Sequence changes at a modelled interface between a designed minibinder and PaaD

The target was the phenylacetic acid degradation protein PaaD from Cytophagales, in a sequence that may represent one domain of it. The binder was a minibinder of 91 residues.

Target sequence: MNTDNNPYASLLGIEVVEVSAGMARVKTRVAPQHTNHLGYTHGGFLYSVADYAFELASNSHGIDAVGLTTSMEFHRPSTVGTALEAVAREIHLGKNIATYHIEVMAENKRIASFTGTVYRKS
Starting design: GKKNKKSKVIIEAPEGDIANTQELLKRLREYFRALYNYKEAKKSGASKEEIKRLKKNVRKAKKDLKEAAKKLRGKGWKIEMTFEDFDEDDD

Structure prediction before any mutation:
Amino acid sequence: MNTDNNPYASLLGIEVVEVSAGMARVKTRVAPQHTNHLGYTHGGFLYSVADYAFELASNSHGIDAVGLTTSMEFHRPSTVGTALEAVAREIHLGKNIATYHIEVMAENKRIASFTGTVYRKS
Amino acid sequence: GKKNKKSKVIIEAPEGDIANTQELLKRLREYFRALYNYKEAKKSGASKEEIKRLKKNVRKAKKDLKEAAKKLRGKGWKIEMTFEDFDEDDD
């Protein structure tokens, strides 16, 4: 019952759209609580959106995987009401190390990009 | 492509009902684990009895996942699922 797969993502209102081996898609809409004091989408929220897609994709092979390193680039601002979509794609799948790239998009505009590496508990 | 061999779940929630996917995602993770264990056992040359046991576990996990999806569909969710051709390889 309380075994939420990602309670932080649930708290933030991030929806799962698609999961398959090495791929995940999530979506959300920017709400006032997701913004900084300037009214722009908080970098931490953008990170959390990408990170959830990263978590789902990296854990789609039946082996528990934990984040080792992530980096994120912020390309464009966004504001309340923006529909965001993050897609994680697998770049490399090794026995213990796998690498993912995540694009965070508002329609055709790149909001942020994210690269992550996981340790696979194989 | 190999996209017709991938297991896939696509989810569309009624507006504002995100928390209800936790059971579905848990069962999906269990299904992925069962499938992994079965595939690894086949690759490593496990006994016929072990393969049969692991195949049963995949079927159970798949059933549990389908039941979780059915519950969400009853609440207005759209859930599309594709499964790898598991049973064709071993029959």

Structures and outcomes alike were computed, not measured: the effect of each sequence change was read from how a structure prediction model scored the interface. Whether any of these designs binds in reality is unknown.

The site on the target combined an exposed strand, Glu15 to Ser20, with the loops around it (Thr3 to Asn6, Gly13, Ile14, Ala21 and Ser60 to Asp64) and helix residues including Ser10, Tyr52 and Asn59. In the starting design, the binder's first strand ran along the target strand. Binder Val9 and Ile11 shared backbone hydrogen bonds with target Val19 and Val17, while binder Lys8 formed a salt bridge with target Glu18. The binder's first helix lay across the same strand and the loops. Its Leu25 packed against Val16, Leu28 against Val19, and Phe32 against Val19 and Ser60. Near the helix end, Arg33 and Tyr36 met Gly62, and Tyr36 also met Ile63.

The first variant carried the substitutions I11W, in the binder's first strand, and K26H, in its first helix. It scored below the starting design, which remained the incumbent. Ile11 had packed on target Val16; Trp11 kept that contact and the backbone pairing with Val17, reached Val19, and added a side-chain hydrogen bond to the backbone of Val16. His26 only grazed Asp4 and Asn5, where Lys26 had touched nothing steadily. The contacts therefore grew while the score fell, and they do not explain the result.

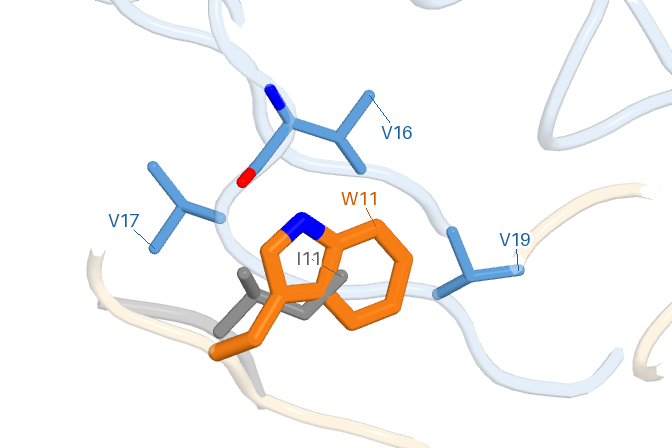
Close-up of I11W, with the old side chain in gray, the new one in orange and target residues Val16, Val17 and Val19 in blue. The close-ups each come from a single predicted structure, whose polar contacts are dashed; some don't hold up in repeat predictions, and the text doesn't count them.

The next variant combined A13Y, in a binder loop, with L25A, L28M and F32S, all on the helix face turned toward the target. It scored far below the incumbent and was set aside. The model settled on no dependable placement for it, so only the lost contacts can be described: Leu25 on Val16, Leu28 on Val19, and Phe32 on Val19 and Ser60. Ala25 and Ser32 are much smaller than the residues they replaced, and Ser32 is also polar, so a loss of apolar packing probably contributed. The share of each substitution cannot be separated.

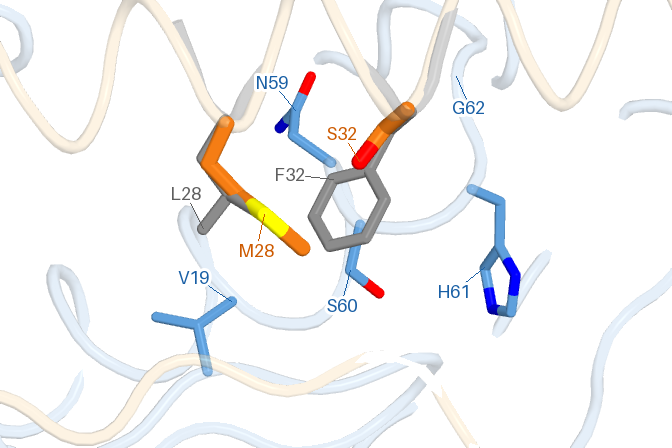
Close-up of F32S and L28M, with the variant laid onto the earlier design's pose and target residues Val19, Asn59, Ser60, His61 and Gly62 drawn.

Four substitutions came together in the following variant: G16S, just before the helix, and E23K, R33K and Y36N along it. It scored above the incumbent and replaced it, so all four were carried forward. Asn36 still packed on Gly62 and Ile63, as Tyr36 had, while Lys33 touched Gly62 more lightly than Arg33. Ser16 came just within reach of target Glu15, and Lys23 made no steady contact. Elsewhere, binder Lys6 now packed on Ala21, Ile18 on Ser10 and Thr21 on Val16. The smaller Asn36 may simply have fitted this loop with less bulk, though the gain belongs to the set.

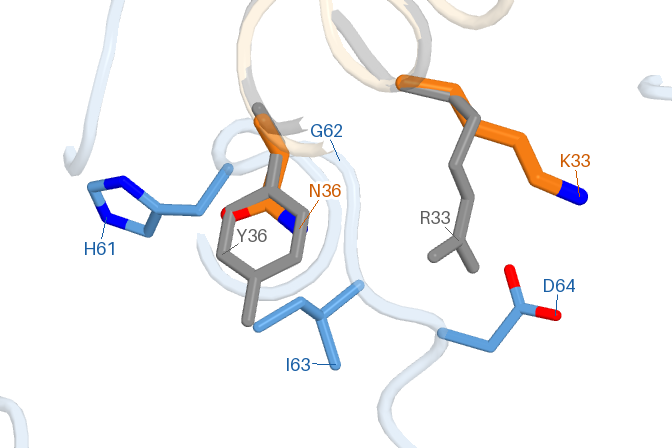
Close-up of Y36N and R33K, with target residues His61, Gly62, Ile63 and Asp64 drawn.

K8M, in the first strand, was then tried with L25W, F32A and N36S on the helix. The score dropped far below the incumbent, which was retained. Lys8 had packed on target Glu18 and Ser20, Leu25 on Val16, Phe32 on Val19 and Ser60, and Asn36 on Gly62 and Ile63; the model placed none of the replacements with confidence. Methionine cannot offer the positive charge that lysine presents to Glu18, which may have counted against it, but four contact positions changed at once.

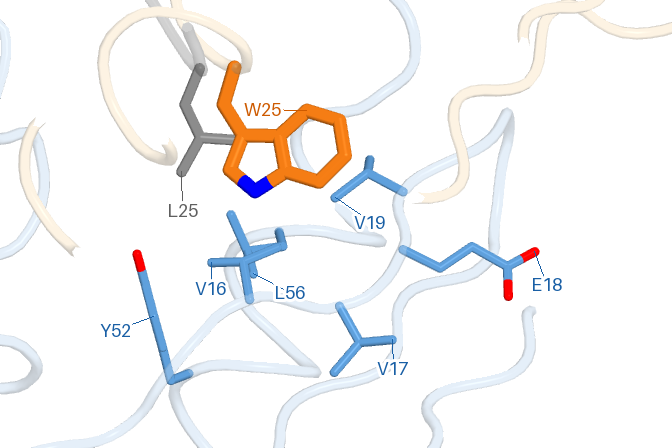
Close-up of L25W, with target residues Val16, Val17, Glu18, Val19, Tyr52 and Leu56 drawn.

The variant bearing S7R, V9R, L25N and R29W altered the start of the binder's strand and two helix positions. Again the score fell far below the incumbent, which stood. Before the change, Ser7 and Val9 had shared backbone hydrogen bonds with target Ala21 and Val19, Leu25 had packed on Val16, and Arg29 had held no steady contact. No reliable pose emerged for the variant. Polar Asn25 was probably a poor match for apolar Val16, but the other three substitutions could equally have done the damage.

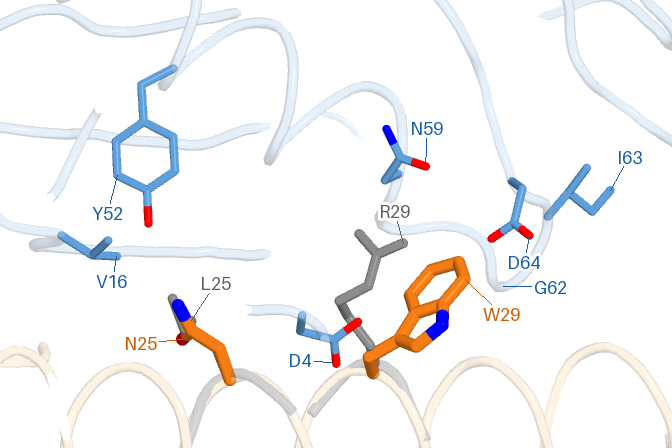
Close-up of L25N and R29W, with the variant laid onto the earlier design's pose and target residues Asp4, Val16, Tyr52, Asn59, Gly62, Ile63 and Asp64 drawn.

With S7T, K26R and F32Y, the variant scored below the incumbent and was not adopted. Ser7 had paired with the backbone of Ala21, whereas Thr7 made only loose contact with Val19, Ser20 and Ala21. Arg26 grazed Asp4. Tyr32 kept its packing on Ser60 but lost Val19, perhaps because its added hydroxyl was less at ease beside an apolar valine. Which of these changes mattered most remains open.

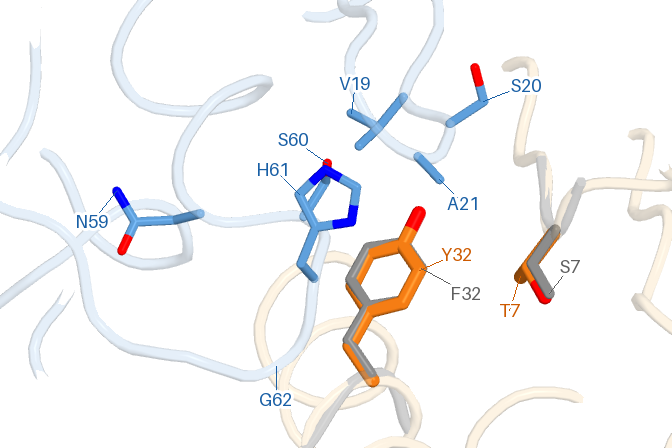
Close-up of F32Y and S7T, with target residues Val19, Ser20, Ala21, Asn59, Ser60, His61 and Gly62 drawn.

G1S and S7N, both in the binder's leading loop, made up the next variant. Its score was level with the incumbent's, and the incumbent was kept. Residue 1 touched nothing steadily before or after. Asn7 lost the backbone hydrogen bond to Ala21 and only brushed Val19, Ser20 and Ala21, and neighboring Lys6 let go of Ala21. These losses at the edge of the site apparently cost little in the prediction.

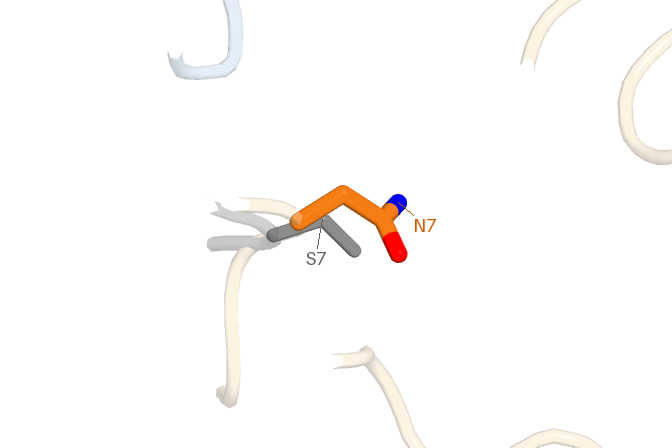
Close-up of S7N, with no target residue close enough to be drawn.

S7N returned in a variant that also carried L25V and K26F on the helix. This one scored above the incumbent and took its place, so all three substitutions were carried forward. Asn7 now held the backbone hydrogen bond with Ala21. Val25 packed on Asn5 as well as Val16, and Phe26 lightly touched Asn5. Ile18 gained packing on target Glu15, the backbone of Gln22 bonded to Asn5, and Arg29 packed on Glu55; Lys6 lost its hydrogen bond to the backbone of Ala21. Valine is smaller than leucine yet still apolar, which plausibly suited Val16. As S7N with G1S had brought no gain, L25V, K26F or their combination probably mattered more.

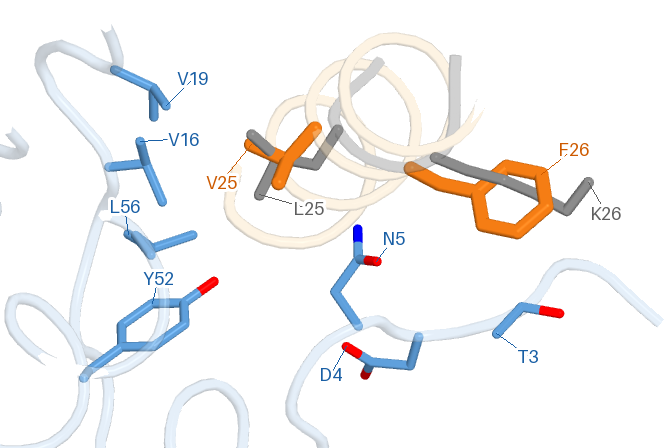
Close-up of L25V and K26F, with target residues Thr3, Asp4, Asn5, Val16, Val19, Tyr52 and Leu56 drawn.

I10V, in the strand, was combined with R29A, F32M and K33I on the helix. The variant scored far below the incumbent and was rejected. Val10 packed on target Glu18 just as Ile10 had. Ala29, however, lost both the packing and the salt bridge that Arg29 had made with Glu55, and Met32 left Val19 and Ser60 for His61. Ile33 still packed on Gly62 but, being uncharged, gave up the salt bridge of Lys33 with Asp64. The deficit probably came from one or more of the three helix changes.

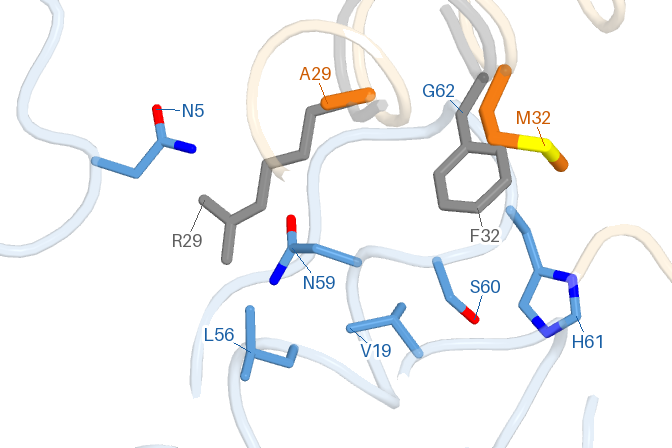
Close-up of F32M and R29A, with target residues Asn5, Val19, Leu56, Asn59, Ser60, His61 and Gly62 drawn.

The variant with N7L and R29Q scored below the incumbent, which stayed in place. Leu7 lost the backbone hydrogen bond to Ala21 and only skimmed Val19, Ser20 and Ala21. Gln29, lacking a charge, could not keep the salt bridge with Glu55 and packed on Asn59 instead. Gln22 also exchanged its backbone hydrogen bond to Asn5 for packing. Either substitution might account for the lower score.

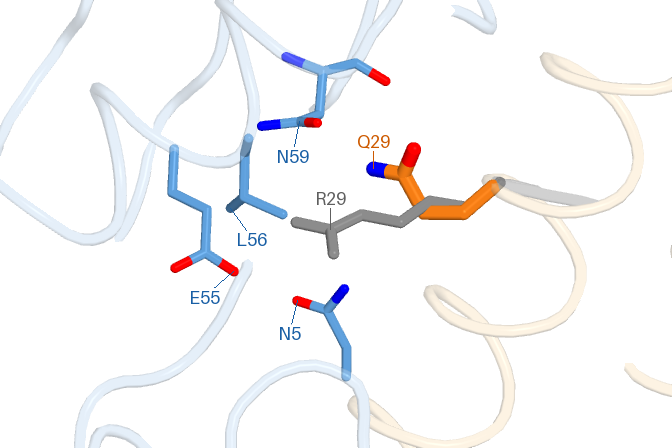
Close-up of R29Q, with target residues Asn5, Glu55, Leu56 and Asn59 drawn.

E15G, in the loop before the binder's helix, and E88L, near its far end, were paired next. The resulting score lay below the incumbent's, and neither substitution was kept. Binder Glu15 had made no steady contact, and Gly15 barely met target Glu15; residue 88 stayed clear of the target throughout. Ile11 gained packing on Val16, and Arg29 gained hydrogen bonds to Asn5 and Asn59. Against this, the hydrogen bonds of Asn7 to Ala21, of Ser16 to target Glu15 and of the Gln22 backbone to Asn5 disappeared. Glycine's flexibility may have loosened the loop, although the contacts moved in both directions.

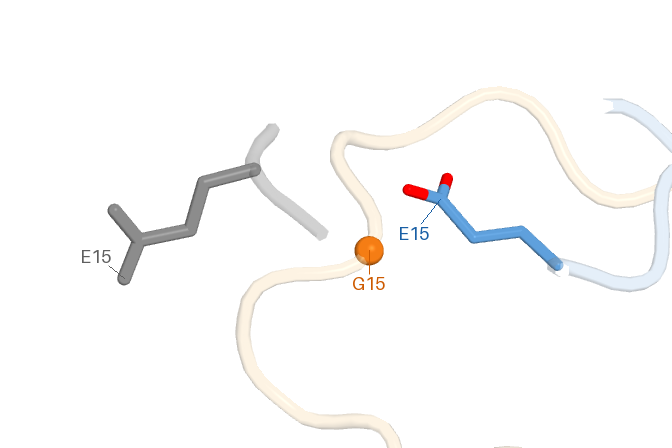
Close-up of E15G, with the old binder laid onto the new pose and target residue Glu15 drawn.

N7W was introduced with V25N and F26Q. The variant scored far below the incumbent and was discarded. Asn7 had shared a backbone hydrogen bond with Ala21, Val25 had packed on Asn5 and Val16, and Phe26 had just touched Asn5; no trustworthy pose showed what replaced them. Asparagine at position 25 again set a polar group against Val16, a likely but unproven part of the loss.

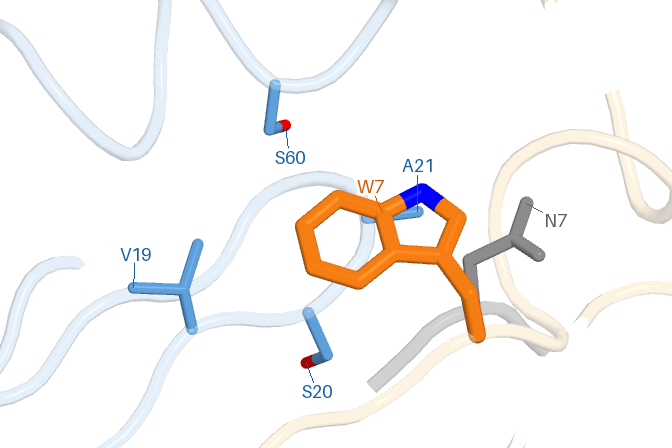
Close-up of N7W, with target residues Val19, Ser20, Ala21 and Ser60 drawn.

Two helix substitutions, T21E and F32H, formed the following variant. Far below the incumbent in score, it was not carried forward. Thr21 had packed on Val16, and Phe32 on Val19 and Ser60, but the new side chains had no confident placement. Glutamate would bring a charge to apolar Val16, and histidine is more polar than phenylalanine, so both changes were plausible causes.

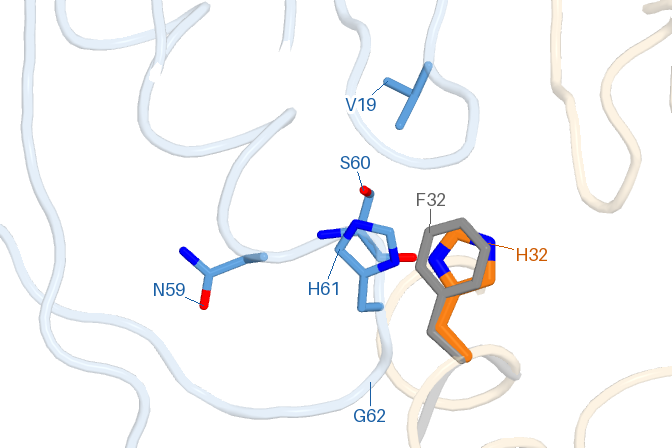
Close-up of F32H, with target residues Val19, Asn59, Ser60, His61 and Gly62 drawn.

R29L was tested with V58A, the latter in the binder's second helix. The variant scored above the incumbent and became the new one, carrying both substitutions forward. Arg29 had packed on Glu55 and formed a salt bridge with it; Leu29 merely grazed Asn59. Residue 58 met no target residue before or after. Gln22 gained a hydrogen bond to Ser10, while Asn7 lost its backbone bond to Ala21. The contacts do not clearly explain the gain, but they indicate that the salt bridge with Glu55 was dispensable in the model.

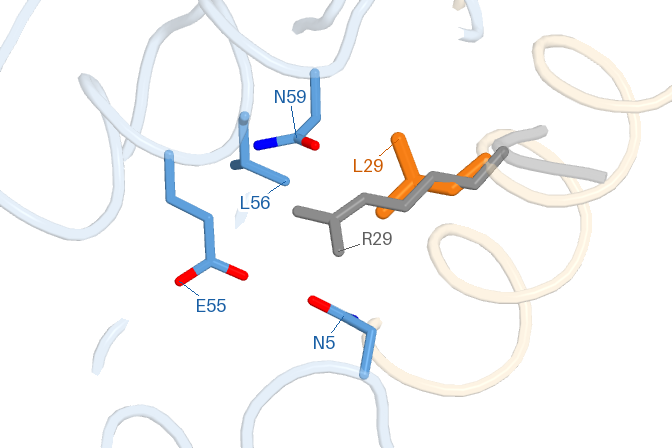
Close-up of R29L, with target residues Asn5, Glu55, Leu56 and Asn59 drawn.

K5Y, in the leading loop, then joined K23R and L28Y on the helix. This variant scored below the incumbent, which was retained. Residue 5 remained free of the target. Arg23 gained a hydrogen bond to Thr3, where Lys23 had only brushed it, and Asn7 recovered its bond to Ala21. Tyr28, however, barely reached Val19, on which Leu28 had packed, and the side chain of Gln22 lost its bonds to Asn5 and Tyr52. The larger, more polar tyrosine was perhaps less suited to Val19.

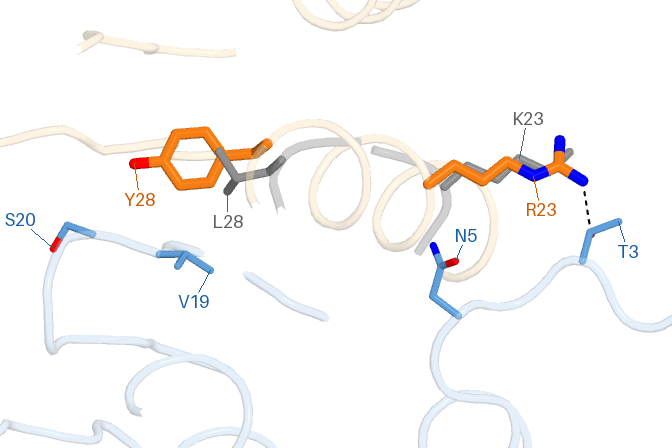
Close-up of K23R and L28Y, with target residues Thr3, Asn5, Val19 and Ser20 drawn.

The next variant held Y38F, late in the first helix, and E80K, in the binder's second strand. It scored about the same as the incumbent, which was kept. Neither position contacted the target with the old residue or the new. The one recorded loss was a hydrogen bond from the side chain of Gln22 to the backbone of Asn6. Changes this far from the site would be expected to matter little.

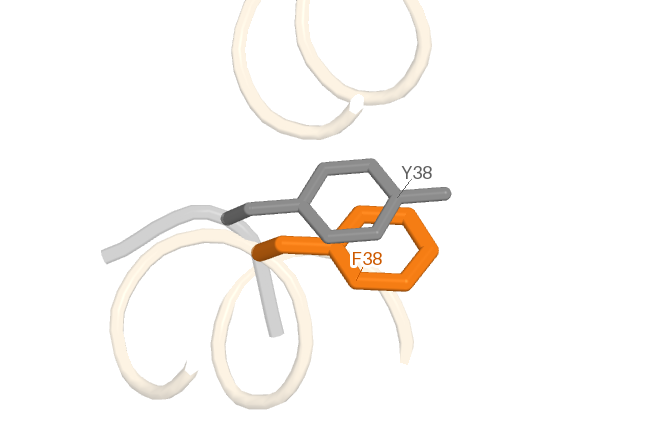
Close-up of Y38F, with no target residue close enough to be drawn.

S16G and F26K were tried together, and the score matched the incumbent's, leaving the design unchanged. Gly16, without a side chain, lost the hydrogen bond that Ser16 had made to target Glu15. Lys26 packed on Thr3, as Phe26 had, and also on Asn5. Gln22 rearranged its contacts, losing its hydrogen bond to Ser10 but packing there instead. Losses and gains may have balanced.

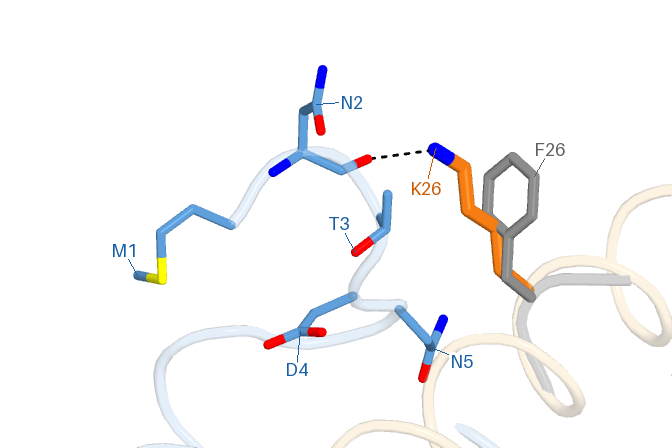
Close-up of F26K, with target residues Met1, Asn2, Thr3, Asp4 and Asn5 drawn.

The incumbent at this point was the best design overall. It scored far above the starting design, and its modelled interface was confident. It carried S7N, G16S, E23K, L25V, K26F, R29L, R33K, Y36N and V58A.

Final design: GKKNKKNKVIIEAPESDIANTQKLVFRLLEYFKALNNYKEAKKSGASKEEIKRLKKNARKAKKDLKEAAKKLRGKGWKIEMTFEDFDEDDD

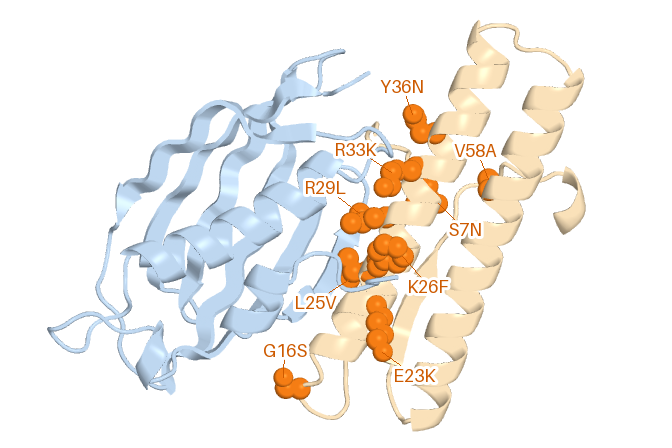
The whole final complex, with the target in pale blue, the binder in pale orange and the side chains that differ from the start as orange spheres.

The predictions favor a binder that keeps an apolar ridge on its first helix against target Val16 and Val19. Phe32 is the clearest case: serine, alanine, tyrosine, methionine and histidine each appeared in a lower-scoring variant, though never alone. Leucine suited position 28 better than methionine or tyrosine did in their combinations. Position 25 favored a mid-sized apolar residue, with valine in the final design; alanine, tryptophan and asparagine all accompanied large losses. Thr21 is best left uncharged.

Gln22 should be kept for its polar contacts with Asp4, Asn5, Asn6, Ser10 and Tyr52. Beside Gly62 and Ile63, Lys33 and Asn36 served well, whereas isoleucine and serine there came with large losses. Position 26 tolerated phenylalanine or lysine, and position 29 favored leucine over alanine, glutamine or tryptophan, for reasons the contacts leave unclear. In the strand, Val9 and Ile11 supplied backbone pairing, and extra contacts from a tryptophan at 11 brought no benefit. At position 7, small serine or asparagine was preferable to arginine, leucine or tryptophan. What to avoid, above all, is placing polar or charged side chains against the target's valines. Most of these lessons rest on substitutions made together, and remain tentative until each is tested singly.